The starting design is a 116-residue nanobody that rests against uridine kinase from Bacillota, using its three CDR loops and part of its framework. The structures here are computed, and every effect on binding is a call based on how a predicted interface was rated, with nothing measured.

Target sequence: MLNEPQSVFTGDADREIAARVNALLQTQERAILAIDGNCCAGKTTMAARLGELLGANVFHMDDYFLQPQMRTPERLSQPGGNVDVERFLHEALLPASRGEAAKVRRYDCHEDRLLAPVSVSPRRVIIVEGAYSLHPLLAPLYDIKVFCRIDPALQDARILTRNGADALEVFQTRWIPLENKYIEALDVLSQCDIVIDAVL

Starting nanobody: EVQLVESGGGLVQAGGSLGLSCSASGLTVSRWFIGWYRQAPGKQREFVARIFDDGSLRYADTVKGRFTISRDNAKNTVYLQMNSLKPEDTAVYYCSSVKFRSRSYWGQGTLVTVSS

A model of the two together, with the target as the first chain:
């Protein structure tokens, strides 16, 4: 267990993250980066930037939302239970971690169905981005853990711009409380090597 | 295409009851979050009630205990039973649908008028 202090940044930490990934690649074949955090804290944009910079495969937890037949009261009550982490682990993360091609089926929330399998060629850098990325089934596989944090007022403003007022109400009453339950129950923030505070 | 069609609006005396329906096509009501909103003349649209995909319910404080939202999956329809109606409940009532990572949809509304 490392006693390294957590690094906190404002805005972004792309150079620092890239430096840590490149340092790992000096001594190991692959590096796995997780980007967890609050809704609308900039996770997706940062993952895209780092993916281009590092030549990474980027996996999105939003593509693994829980399938309808799995949505039992017991499952949905678990911290992080609204994500199909078992399918993500076996279809994407384990093959990618082994340098194997992954055959991934993304979940389409609009149509409530799995999409056709897509082959993802192996790369040396893997990025897992999205809320619930540090679920206990996944977290042991990560080399670097990042948390994107956002002030609630800024979060609400970004959700309003992105999704509209009707959706904001649902985010405030359903999705954000579920994410916060996960973050608190599993002490997600304390697990992260780097915390990035969102700015305007 | 997704369509939400409200029905059941009308004129009712204070203290009375009225049932609204929201019939959906192009989506399955048991897999979306279906809500009711209302807009009184000169006011902003406000939340009334929601039924989530798992069957859990949420109500605005102003209607709690008087209104009941329910769902009939076989008819692909969501209902709003409004009891103990007050003149301040007068509004156009809108059905809405929301889902994770999808756009929301709205019906055209149905007018409810509560006379004193």
């Amino acid at each position: 267990m490392l006693n390294e202090p957590q690094s906190v940044f404002t805005g972004d930490a792309d150079r620092e993250i890239a430096a840590r990934v490149n340092a790992l690649l000096q001594t190991q074949e692959r590096a796995i980066l997780a980007i967890d955090g609050n809704c609308c804290a900039g996770k997706t944009t940062m993952a895209a930037r780092l993916g281009e910079l590092l030549g990474a495969n980027v996996f999105h937890m939003d593509d693994y939302f829980l399938q309808p037949q799995m949505r039992t009261p017991e499952r949905l009550s678990q911290p992080g239970g609204n994500v199909d982490v078992e399918r993500f682990l076996h279809e994407a993360l384990l093959p990618a971690s082994r340098g194997e091609a992954a055959k991934v089926r993304r979940y389409d929330c609009h149509e409530d169905r799995l999409l056709a399998p897509v082959s993802v060629s192996p790369r040396r850098v893997i990025i897992v981005e999205g809320a619930y990325s540090l679920h206990p089934l996944l977290a042991p596989l990560y080399d670097i853990k990042v948390f994107c944090r956002i002030d609630p007022a800024l979060q609400d403003a970004r959700i309003l711009t992105r999704n509209g007022a009707d959706a904001l109400e649902v985010f405030q009453t359903r999705w954000i409380p579920l994410e916060n339950k996960y973050i608190e129950a599993l002490d997600v923030l304390s697990q992260c090597d780097i915390v990035i505070d969102a700015v305007l | 295409e997704v369509q939400l069609v409200e029905s059941g609006g009308g004129l009712v005396q204070a203290g009375g009851s009225l049932g609204l329906s929201c019939s959906a096509s192009g989506l399955t009501v048991s897999r979306w979050f279906i809500g009711w909103y209302r807009q009184a003349p000169g006011k902003q649209r406000e939340f009334v009630a929601r039924i989530f995909d798992d069957g859990s319910l949420r109500y605005a404080d102003t209607v709690k205990g008087r209104f009941t939202i329910s769902r009939d999956n076989a008819k692909n329809t969501v209902y709003l039973q409004m009891n103990s109606l007050k003149p301040e409940d007068t509004a156009v009532y809108y059905c809405s649908s929301v889902k994770f990572r999808s756009r929301s949809y709205w019906g055209q509304g149905t007018l409810v008028t509560v006379s004193s």

Numbering is sequential along each chain and follows no antibody scheme. CDR2 and the framework face a helical stretch of the target running from Asp166 to Trp175. CDR1 and CDR3 touch that stretch too, and reach across to a target loop carrying Cys109, His110 and Asp112. Each trial mutates the incumbent, the best design so far, and is compared with it.

The first trial is R101H in CDR3, where the arginine lies against the target's Asp62. It renders the binder less potent in the prediction, and no reliable pose emerges. Histidine is shorter and mostly uncharged, so it may be a poorer partner for that acid.

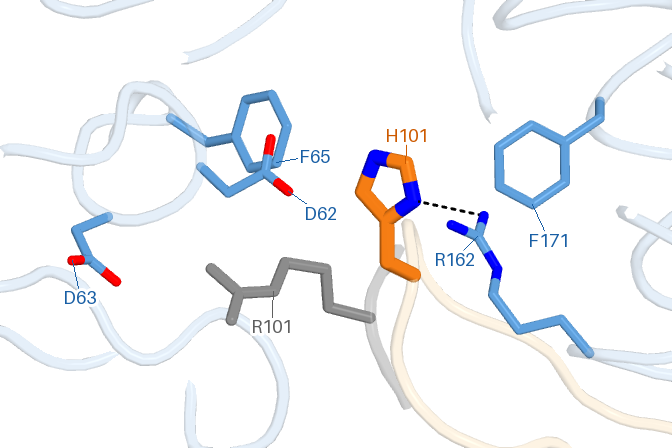
R101H near the target's Asp62 and Asp63, with the old side chain gray, the new one orange and target residues blue. Here and below, any dashes link polar atoms that lie close in one sampled model; the description keeps to bonds found in a majority of the models.

S102Q changes the next CDR3 residue, a serine that touches and hydrogen-bonds to the target's His110. Predicted binding deteriorates, and the pose becomes uncertain. Glutamine can also form hydrogen bonds, but may be too long for this spacing.

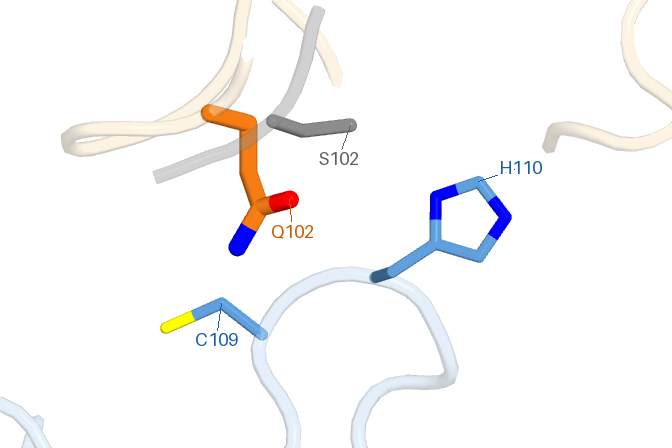
S102Q beside the target's Cys109 and His110.

R101K+Y105P alters two CDR3 residues, the arginine by the target's Asp62 and a tyrosine resting on its His110. The variant is computed to perform worse than the incumbent, with no dependable placement. Lysine keeps the charge, while proline removes an aromatic ring and constrains the backbone, but this trial cannot separate the effects.

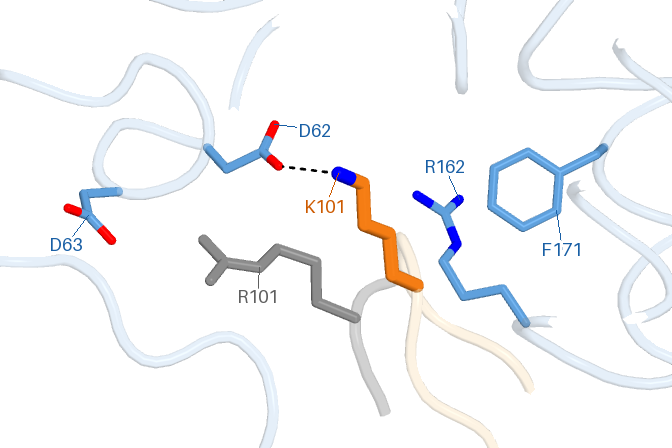
R101K with the target's Asp62, Asp63, Arg162 and Phe171.

R31Y+S96R replaces a CDR1 arginine that contacts the target's Pro68 and forms a salt bridge with its Asp112, plus a CDR3 serine that grazes its Asp166. The pair renders the binder less potent in the model, leaving the pose unresolved. Losing the salt bridge could be responsible, as could forcing a large arginine into a serine's space.

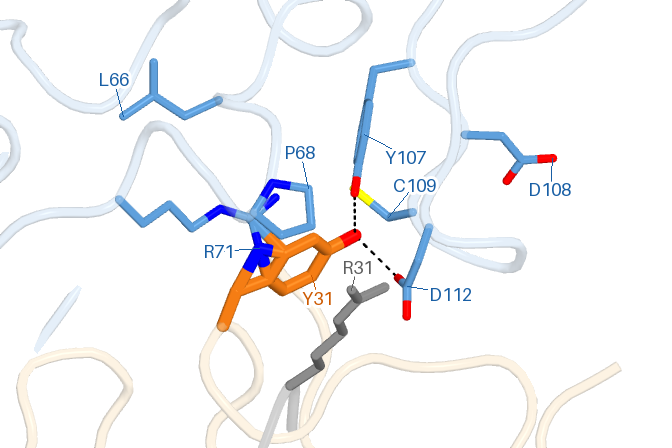
R31Y near the target's Pro68, Arg71 and Asp112.

V98I+R101K enlarges a CDR3 valine that sits against the target's Asp166, Ala167 and Val170, and again swaps the arginine by its Asp62. Predicted binding improves, and this becomes the incumbent.

Ile98 now leans on the target's Ala167, Lys101 only brushes its Asp62, and the binder's Phe100 picks up the target's Cys109. Several contacts fade, including the salt bridge from the binder's Asp53 to the target's Arg71, so the contacts do not readily explain the gain. Lysine is evidently acceptable here, which casts suspicion on the earlier proline.

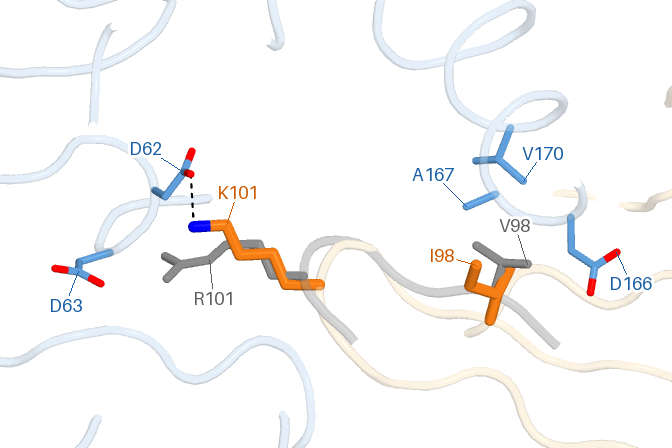
V98I+R101K with the target's Asp62, Asp166, Ala167 and Val170.

W32F+Y105F trims two aromatics: a CDR1 tryptophan that now just skims the target's His110, and a CDR3 tyrosine that no longer holds a steady contact. The variant is predicted to perform worse than the incumbent. Neither phenylalanine engages the target consistently, although the binder's Ile98 gains the target's Val170. So little contact is lost that the cause may lie in how the loops are supported.

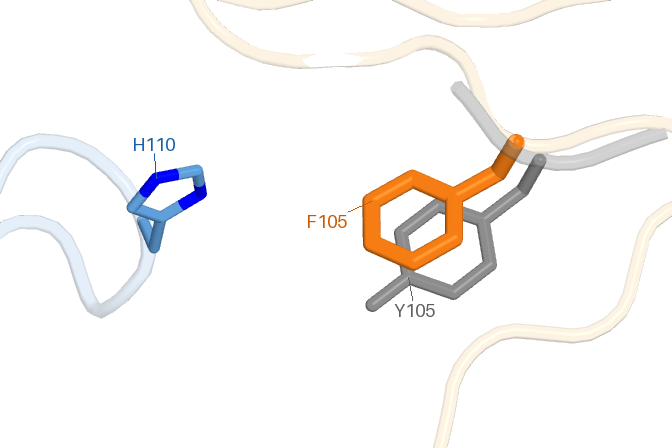
Y105F near the target's His110.

F33Y+D54S changes a CDR1 phenylalanine nestled against the target's Val170 and Trp175, and a CDR2 aspartate paired with its Arg174. This renders the binder much less potent in the prediction, with no credible pose. A hydroxyl in a greasy patch and a lost salt bridge are both plausible costs.

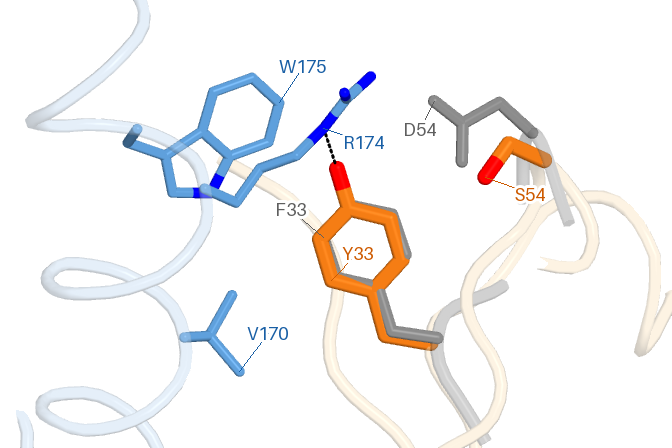
F33Y+D54S with the target's Val170, Arg174 and Trp175.

W32E+F52L replaces the tryptophan skimming the target's His110 and a CDR2 phenylalanine lying against its Arg174. Modelled binding deteriorates sharply, and the binder finds no settled position. Two rings disappear and a negative charge arrives, so the cause is ambiguous.

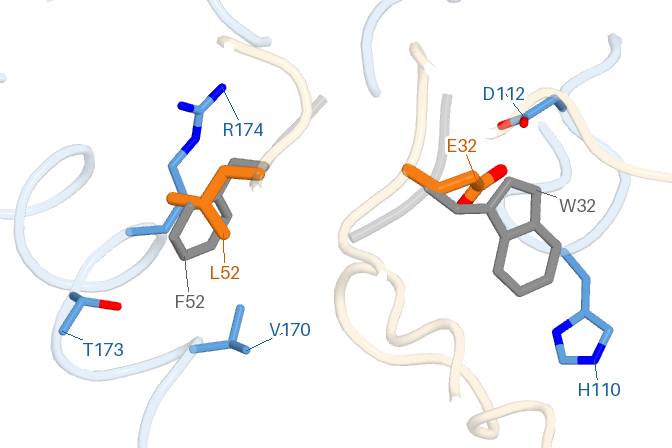
W32E+F52L with the target's His110, Asp112, Thr173 and Arg174.

F52L is next tried alone, on the same ring beside the target's Arg174. The variant is computed to perform far worse than the incumbent, again without a reliable pose, so this mutation suffices for a large loss. Leucine is hydrophobic too, which suggests that the position needs the flat aromatic face phenylalanine offers to arginine.

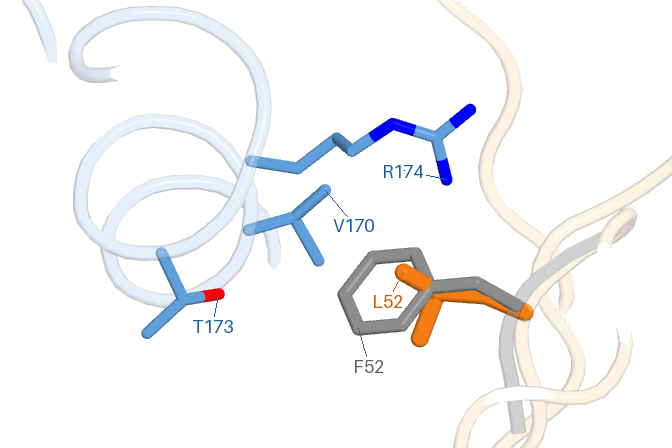
F52L beside the target's Val170, Thr173 and Arg174.

F52N+R58K changes that ring again, along with a CDR2 arginine that touches the target's Thr173 and now forms a salt bridge with its Glu169. The pair renders the binder less potent in the model, and its placement is uncertain. A small polar residue at 52 would also lose the aromatic face, though the lysine may contribute.

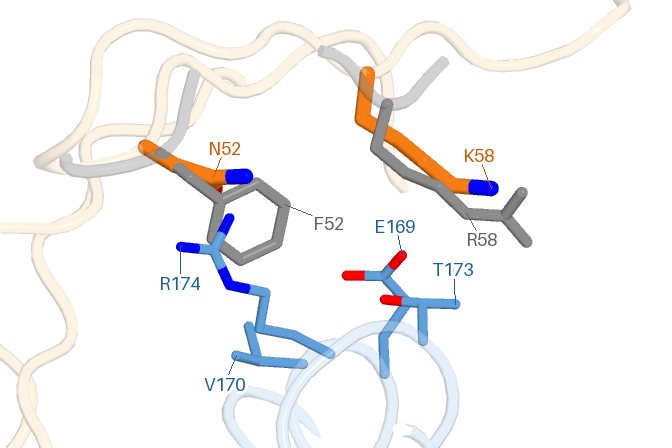
F52N+R58K with the target's Glu169, Val170, Thr173 and Arg174.

R50M+F100Y involves a CDR2 arginine that pairs with the target's Glu169 and touches its Val170, and a CDR3 phenylalanine set among its Phe65, Cys109 and Trp175. Predicted binding deteriorates greatly, leaving no trustworthy pose. Methionine cannot keep the salt bridge, and tyrosine brings a hydroxyl into largely nonpolar surroundings. Either might matter.

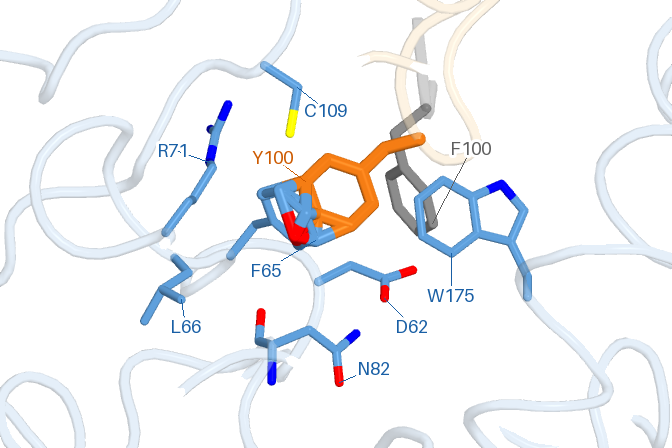
F100Y among the target's Phe65, Arg71, Cys109 and Trp175.

S56E+R58Y changes two CDR2 residues, a serine hydrogen-bonded to the target's Arg174 and the arginine contacting its Glu169 and Thr173. The variant is predicted to perform better than the incumbent and takes its place.

Glu56 forms a salt bridge with the target's Arg174, joining the binder's Asp53 and Asp54. Tyr58 gives up the salt bridge but stays against the target's Thr173, and the binder's Phe100 gains the target's Arg71. Better charge matching around the target's Arg174 is a likely explanation, though neither mutation is tested alone.

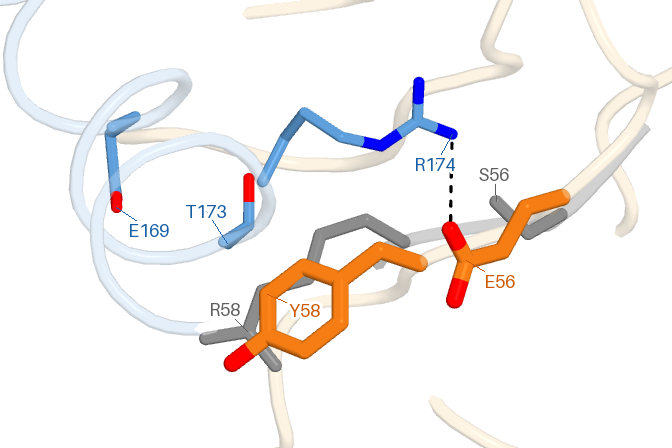
S56E+R58Y with the target's Glu169, Thr173 and Arg174.

F33Y+R50K revisits the phenylalanine on the target's Val170 and Trp175, together with the CDR2 arginine, which at this stage touches only the target's Val170. It renders the binder far less potent in the prediction, with no clear pose. Both F33Y variants have now fared badly, hinting that the hydroxyl is unwelcome, but each has a second mutation.

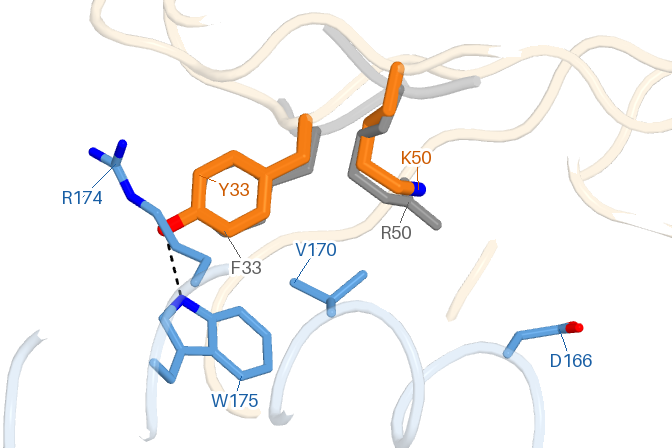
F33Y+R50K with the target's Asp166, Val170, Arg174 and Trp175.

F33M+D54R replaces the same phenylalanine and the aspartate paired with the target's Arg174. Computed binding deteriorates steeply, and the pose is unreliable. Methionine is greasy but lacks a ring, while the new arginine would put like charges face to face.

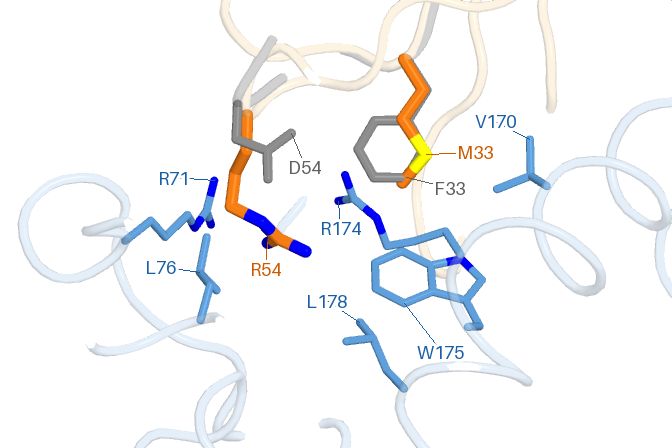
F33M+D54R laid onto the earlier design's pose, near the target's Arg71, Val170, Arg174 and Trp175.

I34M+F100G changes a CDR1 isoleucine with no lasting target contact and the CDR3 phenylalanine. That residue touches the target's Phe65, Arg71, Cys109 and Trp175, and its backbone hydrogen-bonds to the last of these. The variant is predicted to perform better than the incumbent and is carried forward.

Gly100 keeps only the backbone hydrogen bond, Met34 stays off the interface, and Ile98 loses the target's Ala167. The contacts do not account for the gain. Glycine may let CDR3 settle differently, or methionine may adjust the nanobody's core, but the ring is dispensable in this combination.

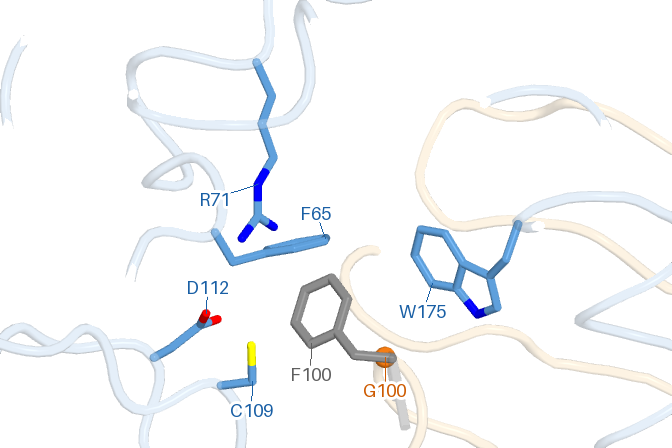
F100G among the target's Phe65, Arg71, Cys109 and Trp175.

F52Y+E56Y alters the CDR2 ring, now against the target's Thr173 and Arg174, and the glutamate paired with that arginine. This renders the binder much less potent in the model, and no convincing pose remains. A salt bridge is removed and two tyrosines may crowd each other, so whether tyrosine alone could serve at 52 is unknown.

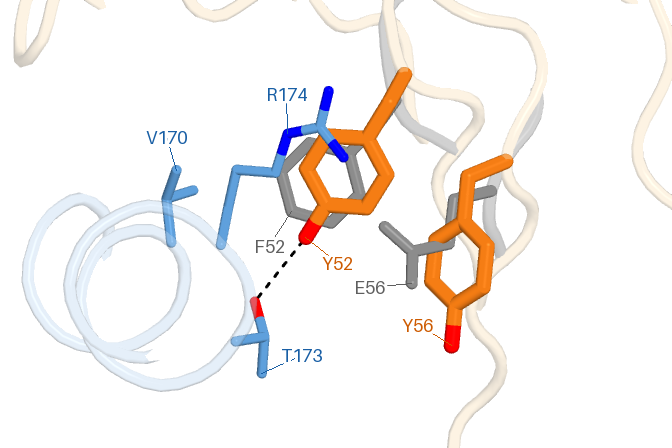
F52Y+E56Y with the target's Val170, Thr173 and Arg174.

F33E+S102N changes the phenylalanine on the target's Val170 and Trp175, and the CDR3 serine that now only grazes its His110. Predicted binding deteriorates severely, with the pose left in doubt. Burying a charge against hydrophobic residues is the likelier cost, although the other replacement of Ser102 also lost ground.

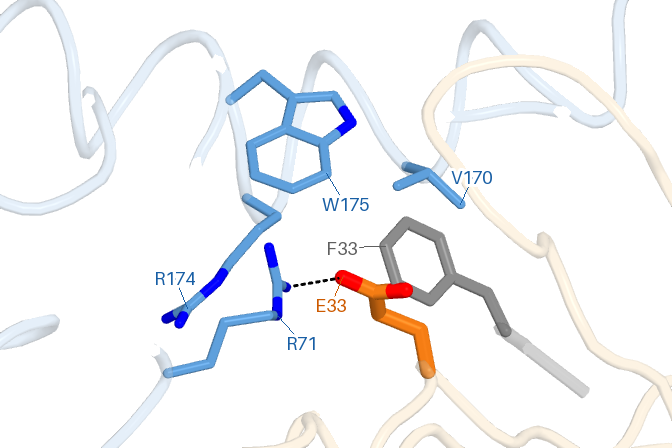
F33E near the target's Arg71, Val170, Arg174 and Trp175.

S104G removes a CDR3 side chain from a residue that hydrogen-bonds to the target's Asp166. The variant is computed to perform better than the incumbent and replaces it.

Gly104 hardly reaches that aspartate, but contacts form elsewhere: the binder's Arg31 meets the target's Pro68, its Lys99 meets the target's Cys109, and its Asp53 regains the salt bridge to the target's Arg71. Extra backbone freedom may let the loops seat better, outweighing the lost bond.

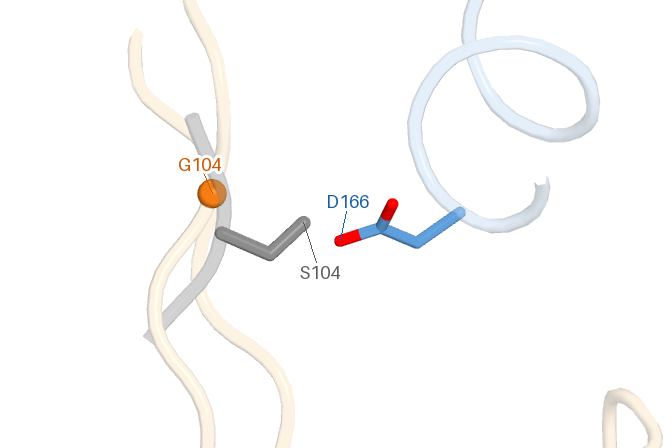
S104G beside the target's Asp166.

That variant is the best overall, carrying I34M+S56E+R58Y+V98I+F100G+R101K+S104G. Its predicted binding is far better than the starting design's, and its interface is modelled with confidence.

Final nanobody: EVQLVESGGGLVQAGGSLGLSCSASGLTVSRWFMGWYRQAPGKQREFVARIFDDGELYYADTVKGRFTISRDNAKNTVYLQMNSLKPEDTAVYYCSSIKGKSRGYWGQGTLVTVSS

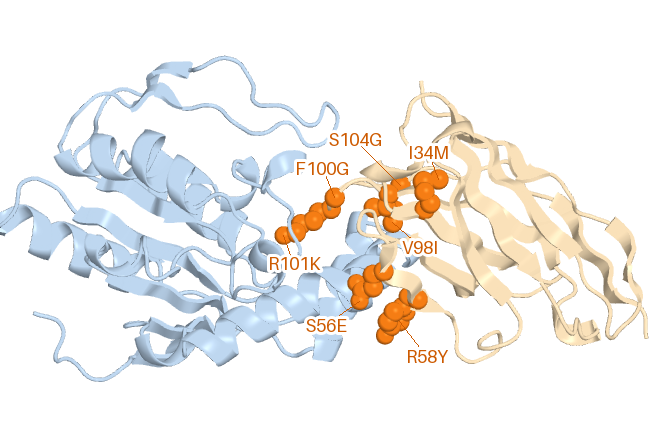
The final complex, with the target pale blue, the binder pale orange and side chains that differ from the start as orange spheres.

For this target, the predictions favor a hydrophobic center with matched charges around it. The binder's Phe33 and Ile98 cover the target's Val170, with Phe33 also on its Trp175. The target's Arg174 suits Phe52 alongside acids at binder positions 53, 54 and 56, while Tyr58 rests on the target's Thr173.

The target's acids are best met by long, positive side chains: Arg50 for its Glu169, Arg31 and Lys99 for its Asp112, and Lys101 for its Asp62 and Glu179. In the final model, Lys101 also lies against the target's Phe171 and Trp175. The predictions favor glycine at binder position 104 and, in the company of Met34, at 100.

They disfavor leucine at 52, histidine at 101 and glutamine at 102, each tested alone. On the weaker evidence of paired mutations, they also advise against replacing Phe33, Trp32 or Arg50, or removing the acids that face the target's Arg174.